Shaping a helical minibinder against a DUF6221 family protein

The target, a DUF6221 family protein from an unclassified Nocardiopsis, offers a largely helical surface on which aliphatic and aromatic side chains lie among arginines and glutamates. A partner must cover the nonpolar groups without leaving their charged neighbours stripped of water and unpaired. Here an 83-residue minibinder is mutated in steps, each starting from the best design so far. Every structure and every effect on binding described below comes from computation, not from experiment.

Target sequence, possibly one domain of the protein: MTRTDPHLGRSGTSMTIVEFLNARLDEEQAVARKARPGPWHADGEGAKVLDGAGSPVVEAGGSPDTARHIARHHPERVLREVALRRRMIQEIDEYTRFSGKRLDGELARQVLGALAGAYSDHPDHRAEWTV

Starting binder: SDLEGLSRSERDAVIERRRRARAAALRAAIRAAERKLRALQRGIRRVRRRGGGNAAEELFQLTSDKPKTKIQILVLMDALLNV

Folding the sequences together gives this model.
Amino acid sequence: MTRTDPHLGRSGTSMTIVEFLNARLDEEQAVARKARPGPWHADGEGAKVLDGAGSPVVEAGGSPDTARHIARHHPERVLREVALRRRMIQEIDEYTRFSGKRLDGELARQVLGALAGAYSDHPDHRAEWTV
Amino acid sequence: SDLEGLSRSERDAVIERRRRARAAALRAAIRAAERKLRALQRGIRRVRRRGGGNAAEELFQLTSDKPKTKIQILVLMDALLNV
């Protein structure tokens, strides 16, 4: 039986948590892919962030701690985080489809809600995702 | 707090030791979950080969546990990345 009911497209749809997360991960990935490749490191005293060849990426306003924070979050680390979180979403989606969708909705809610919490300041974030 | 009264250098050393301990615990938990995943995969293959009267029930439990274990591994890996 096919789902060809024309009435299914008449109402507006709200964004699902999976759609929200995929959009946020796409945005992070796009920014990271265009940035100067890492690894990055702070220069200790100058409050600068340097690439692997020692070339400056950014000056951190005289704050060595700020430079260390920026260097820690270099693009390759961001891409690893994105890839890991996409895998989490994929596995939860497969689990939900296999287990009859409602079998362990708490697992899906807790993991997806925690991931969405990283974007709690985004205007599309919905309070019901808070865990 | 056991960080009270420590110098900046002493506090940093305690924090770093605790970070290393958390990472080691997470790696151990990941290895244990990976062993469990491999055992589930072997169990699925064994039940499929054997068949029998209760194979459907056994397969349902194993195939439900397998993706839960995969998700647990990924959650632990995310925690490790953020240590």

The starting binder lays its second helix along the site, from target Phe98 at one end to target Arg77 at the other.

The first step sets isoleucine 71 to asparagine against the starting design, and predicted binding favors the start by a wide margin. Binder Ile71 nestles among target Glu91, Ile92, Tyr95 and Leu107, whereas the variant cannot be placed reliably. An amide is probably too polar for this mostly hydrophobic pocket.

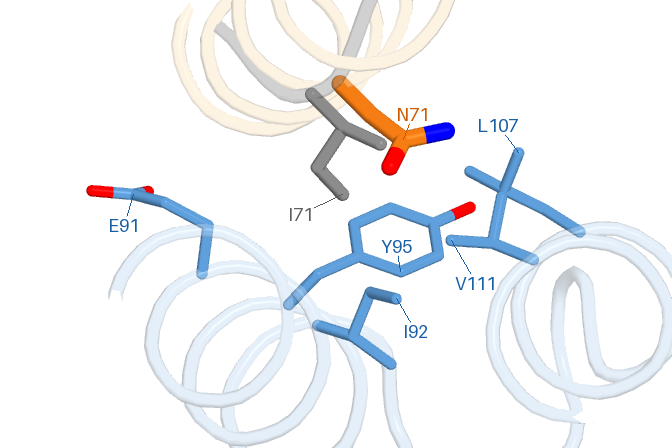
Isoleucine 71 (gray) to asparagine (orange), overlaid on the earlier pose, with target Glu91, Ile92, Tyr95, Leu107 and Val111 in blue. The close-ups each come from a single predicted structure, whose polar contacts are dashed; only those that persist from model to model count as bonds in the text.

Leucine 74 to phenylalanine likely disfavors complex formation. Binder Leu74 rests against target Arg87, Met88 and Glu91, and the ring keeps these neighbours while adding Leu84. The extra reach suggests that more contact cannot make up for a less suitable shape.

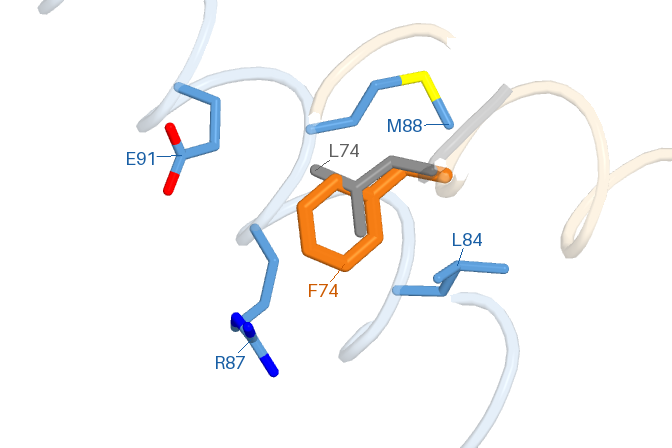
Leucine 74 to phenylalanine, with target Leu84, Arg87, Met88 and Glu91.

With lysine 70 to isoleucine and asparagine 82 to tryptophan, the binder is predicted to bind far less avidly. No dependable arrangement emerges. Isoleucine cannot keep the salt bridge from binder Lys70 to target Glu91, and tryptophan adds bulk where binder Asn82 only grazed a charged patch. Either could be responsible.

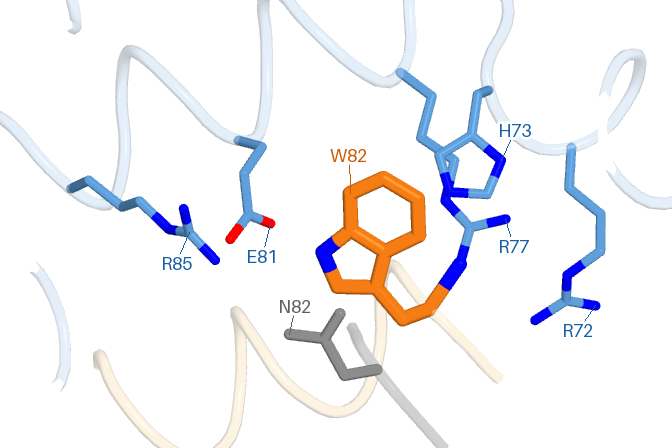
Asparagine 82 to tryptophan, with target Arg72, His73, Arg77, Glu81 and Arg85.

Consider asparagine 82 to glutamine: computed affinity is essentially neither raised nor lowered. The new residue makes a backbone hydrogen bond to target Arg72 and a hydrogen bond to target Glu81, but these may merely replace bonds to water. The mutation is not kept.

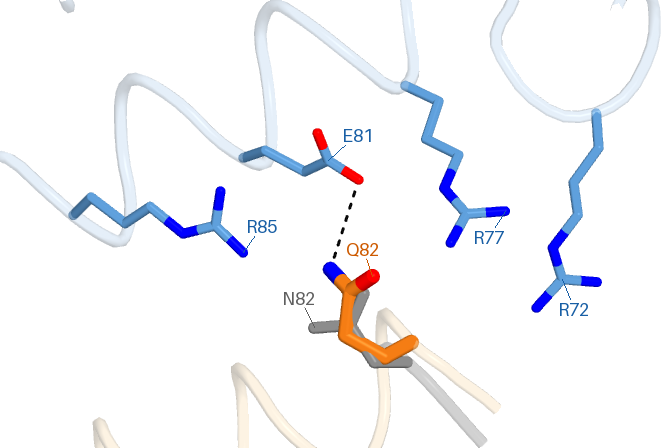
Asparagine 82 to glutamine, with target Arg72, Arg77, Glu81 and Arg85.

If lysine 68 to methionine and valine 83 to glutamate are introduced, the target is expected to find the binder a much looser partner. Binder Lys68 had leaned on target Tyr95, and binder Val83 had made a backbone hydrogen bond to target Arg72. The variant has no trustworthy placement, so its contacts cannot explain the loss.

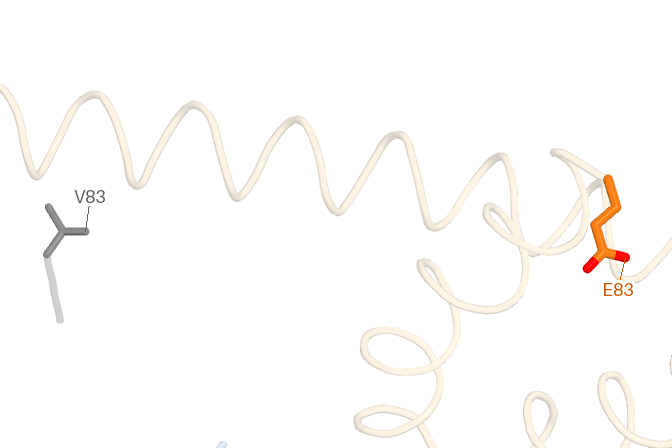
Valine 83 to glutamate, overlaid on the earlier pose, with no target residue near enough to draw.

Between lysine 68 to tyrosine and the best design so far, still the start, the predicted advantage lies with the latter. The side chain trades contact with target Tyr95 for target Leu107, perhaps because a rigid ring cannot follow the path of a flexible lysine.

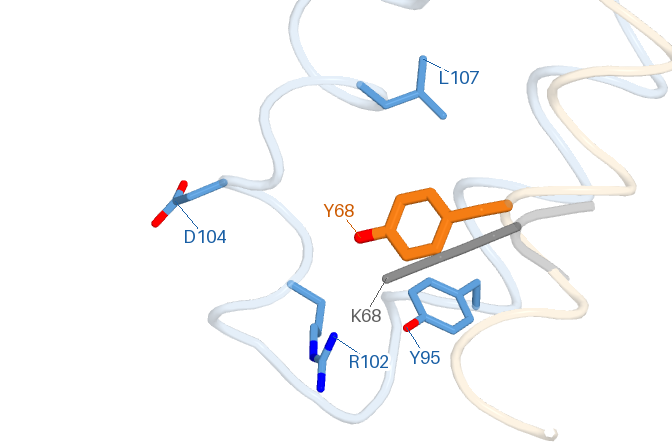
Lysine 68 to tyrosine, with target Tyr95, Arg102, Asp104 and Leu107.

Leucine 74 to isoleucine, paired with aspartate 78 to serine, likely disfavors complex formation strongly. The model finds no convincing complex. Serine gives up the salt bridge from binder Asp78 to target Arg85, and isoleucine branches closer to the backbone than leucine does. Both original residues touched target Met88, and their contributions cannot be separated.

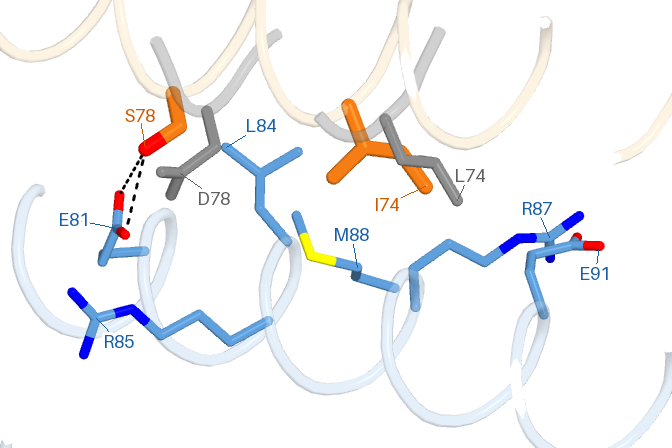
Leucine 74 to isoleucine and aspartate 78 to serine, with target Glu81, Leu84, Arg85, Arg87, Met88 and Glu91.

With arginine 19 to glycine and leucine 81 to valine, the modelled binder may well bind less avidly. Glycine removes a positive charge near target Arg72, but it also tends to destabilize helices. Valine keeps the backbone hydrogen bond to target Arg77 and the contact with Glu81, yet no longer reaches Arg80. Either cost might outweigh the relief of repulsion.

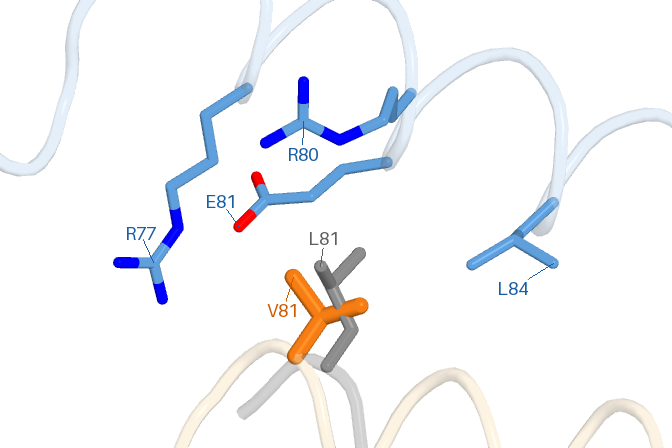
Leucine 81 to valine, with target Arg77, Arg80, Glu81 and Leu84.

If threonine 63 to lysine and proline 67 to asparagine are introduced, the target is predicted to find the binder a tighter partner. The two positions still touch target Phe98 and Tyr95, respectively, while binder Phe60 now meets target Phe98 and binder Lys68 reaches target Leu107. Removing a proline may let the helix settle more closely, although neither mutation is tested alone. Both are carried forward.

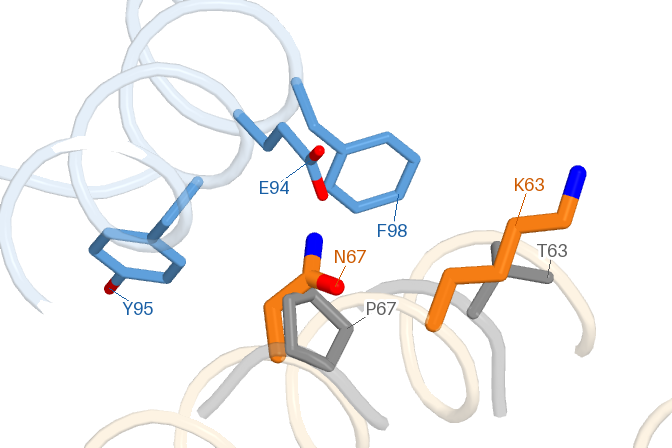
Proline 67 to asparagine and threonine 63 to lysine, with target Glu94, Tyr95 and Phe98.

Consider lysine 66 to arginine. Relative to the best design so far, predicted affinity is about the same. Neither side chain engages the target steadily, and lysine stays.

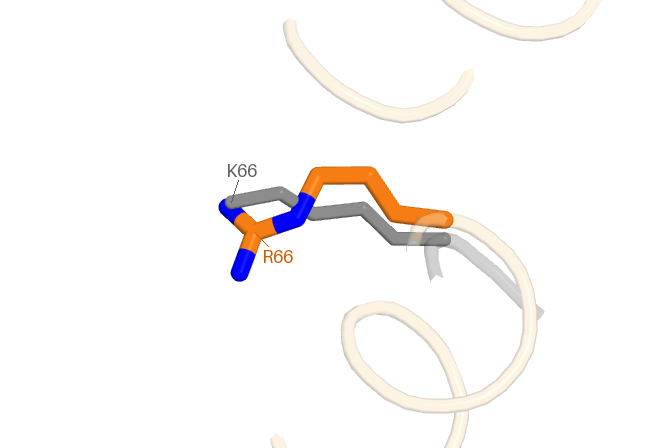
Lysine 66 to arginine, with no target residue near enough to draw.

When phenylalanine 60 to alanine and leucine 81 to glutamate are made together, the best design so far holds the advantage in computed binding. Alanine abandons the ring's contacts with target Phe98, Arg102 and Leu103. Glutamate gains a salt bridge to target Arg80 but loses leucine's packing against target Glu81 and Leu84. The ion pair apparently fails to repay the combined losses.

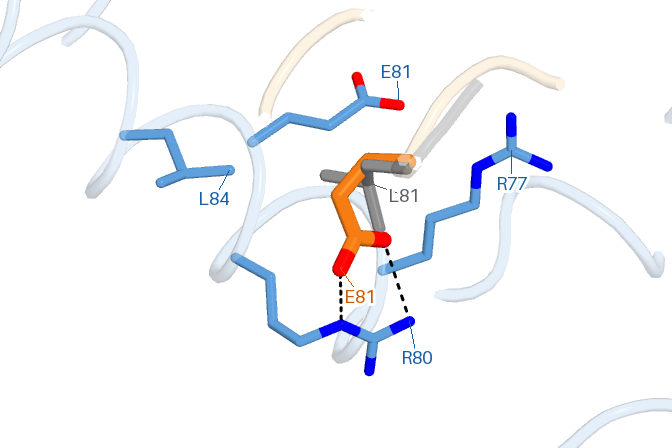
Leucine 81 to glutamate, with target Arg77, Arg80, Glu81 and Leu84.

Valine 75 to isoleucine with asparagine 82 to tryptophan likely disfavors complex formation. Tryptophan spreads over target Arg72, His73, Arg77 and Glu81, but isoleucine only brushes target Val111, against which valine sat firmly. Binder Ile71 also loses target Leu107, and binder Asp78 comes near the like charge of target Glu81. Added bulk at either position may displace the helix.

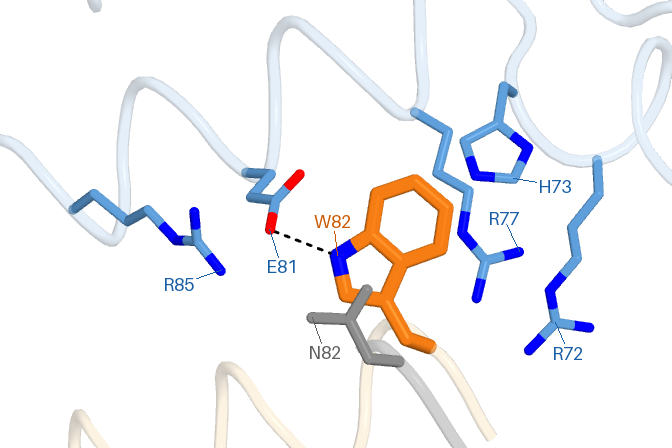
Asparagine 82 to tryptophan, with target Arg72, His73, Arg77, Glu81 and Arg85.

With methionine 77 to glutamate, the binder is expected to bind much as before. Contact with target Leu84 becomes marginal, which suggests that it contributes little in this design. Methionine is retained.

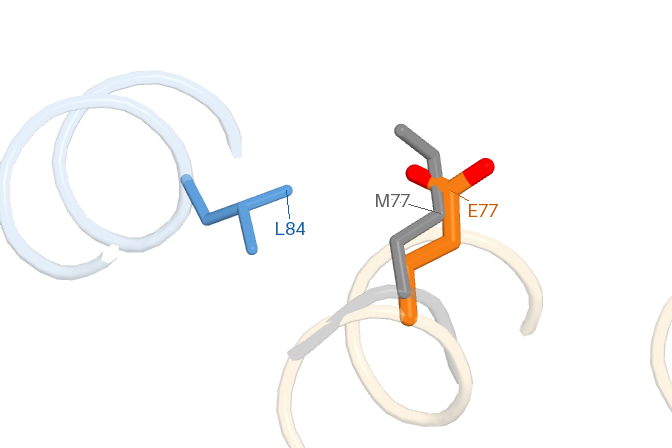
Methionine 77 to glutamate, with target Leu84.

Consider serine 64 to glutamine together with methionine 77 to glutamate: modelled affinity hardly moves. Binder Gln64 hydrogen bonds to target Ser99, while binder Glu77 touches target Leu84 and forms a salt bridge with target Arg87. These added contacts do not explain the tie, and the pair is not adopted.

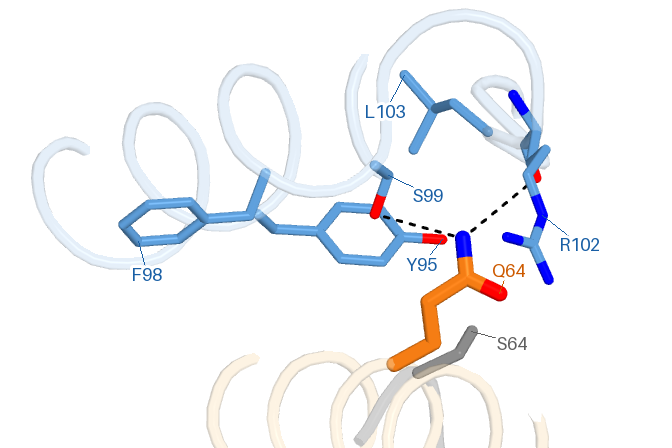
Serine 64 to glutamine, with target Tyr95, Phe98, Ser99, Arg102 and Leu103.

If serine 64 to glutamine is introduced alone, the target is predicted to find the binder a far tighter partner. Serine scarcely reached target Tyr95, Phe98 and Leu103. Glutamine lies against target Tyr95 and hydrogen bonds to both Ser99 and the backbone of Arg102, so its length seems to bring the amide within range of these polar groups. Elsewhere, binder Arg8 gains a salt bridge to target Asp65. The mutation is carried forward.

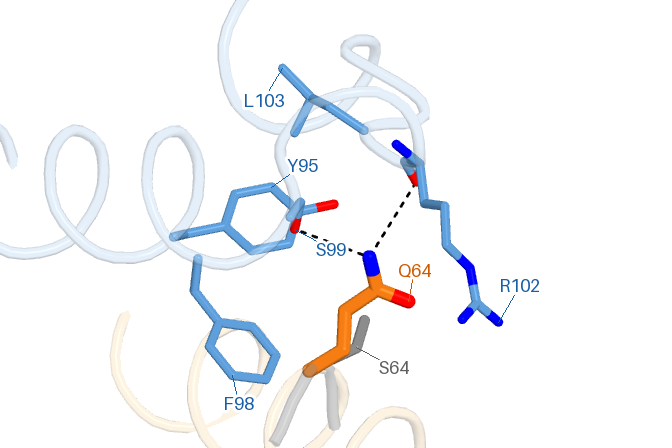
Serine 64 to glutamine, with target Tyr95, Phe98, Ser99, Arg102 and Leu103.

Lysine 66 to arginine plus methionine 77 to glutamate, against the best design so far, gives a tie in predicted binding. Binder residue 66 still has no steady partner, and glutamate touches target Leu84 as methionine did. Neither is kept. Since glutamate is tolerated here, it remains unclear why its earlier pairing with binder Gln64 brought no gain.

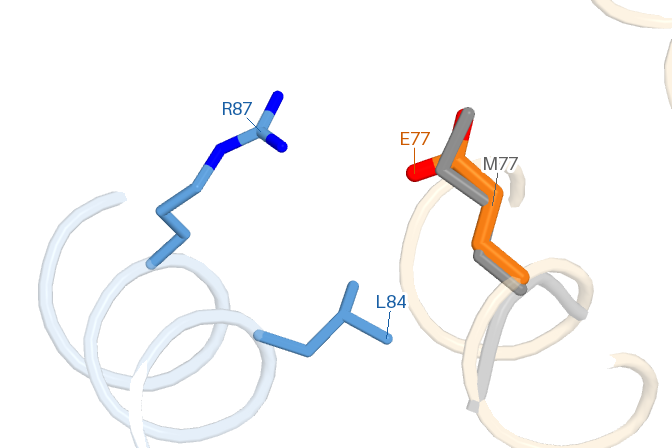
Methionine 77 to glutamate, with target Leu84 and Arg87.

Alanine 25 to proline with lysine 66 to arginine likely leaves complex formation unaffected. Neither position makes lasting contact with the target. Binder Asp12 gains a salt bridge to target Arg68, perhaps offsetting the lost links from binder Arg8 to target Asp65 and from binder Asn82 to target Arg77. The pair is set aside.

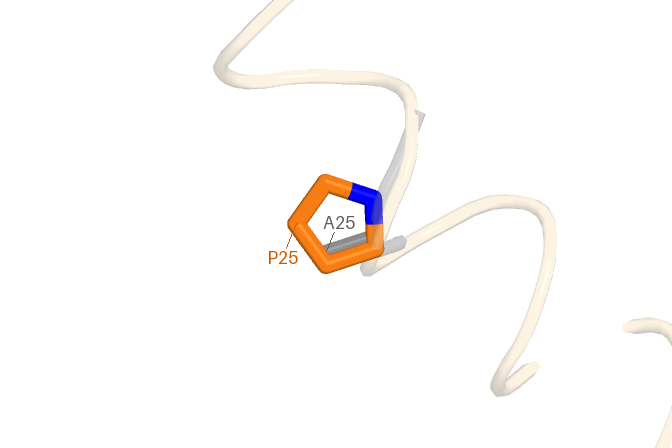
Alanine 25 to proline, with no target residue near enough to draw.

With glutamine 64 to arginine and aspartate 78 to phenylalanine, the binder is predicted to bind far less avidly. Arginine touches target Leu103 but makes neither of glutamine's hydrogen bonds. Phenylalanine lies against target Glu81, Leu84 and Arg85 without replacing the salt bridge, and binder Val75 loses target Val111. Both mutations exchange polar pairing for simple contact, and either could drive the decline.

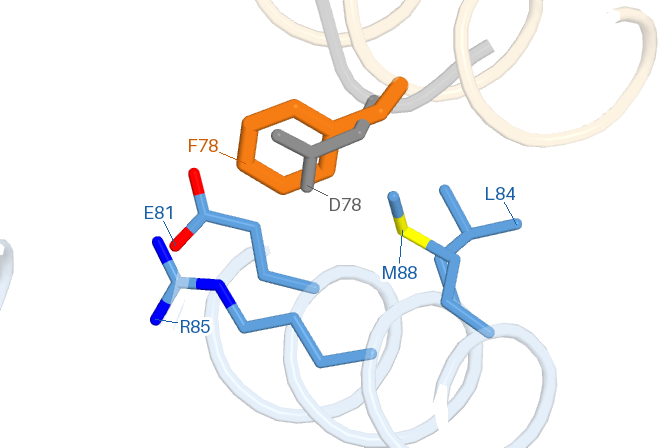
Aspartate 78 to phenylalanine, with target Glu81, Leu84, Arg85 and Met88.

The best design overall combines threonine 63 to lysine, serine 64 to glutamine and proline 67 to asparagine. Its interface is modelled with confidence, and its predicted binding is far better than that of the start.

Final binder: SDLEGLSRSERDAVIERRRRARAAALRAAIRAAERKLRALQRGIRRVRRRGGGNAAEELFQLKQDKNKTKIQILVLMDALLNV

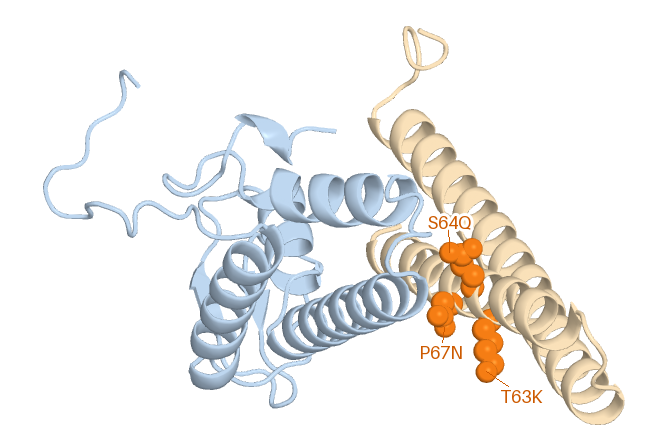
The final complex, with the target in pale blue, the binder in pale orange and the side chains that differ from the start as orange spheres.

The predictions favor a helix with closely fitted aliphatic side chains at its centre: binder Ile71 against target Ile92, Tyr95 and Leu107, binder Leu74 against target Met88, and binder Val75 against target Val111. Around them, binder Lys70 and Asp78 complement the charges of target Glu91 and Arg85, binder Phe60 covers target Phe98, and binder Leu81 reaches target Arg80. Of these binder positions, only 71 and 74 are tested singly, so the case for the others is less direct. Near target Tyr95 and Ser99, the clearest preference is for glutamine at binder position 64, alongside a flexible Lys68 and the pairing of Lys63 with Asn67.

The predictions tolerate arginine at binder position 66, glutamine at 82 and, in most settings, glutamate at 77, without rewarding them. They argue against a polar residue at 71, aromatic rings at 68 or 74, and combinations that sacrifice the salt bridges flanking the core. On this surface they favor side chains whose length, shape and polarity match their partners over those that simply add bulk.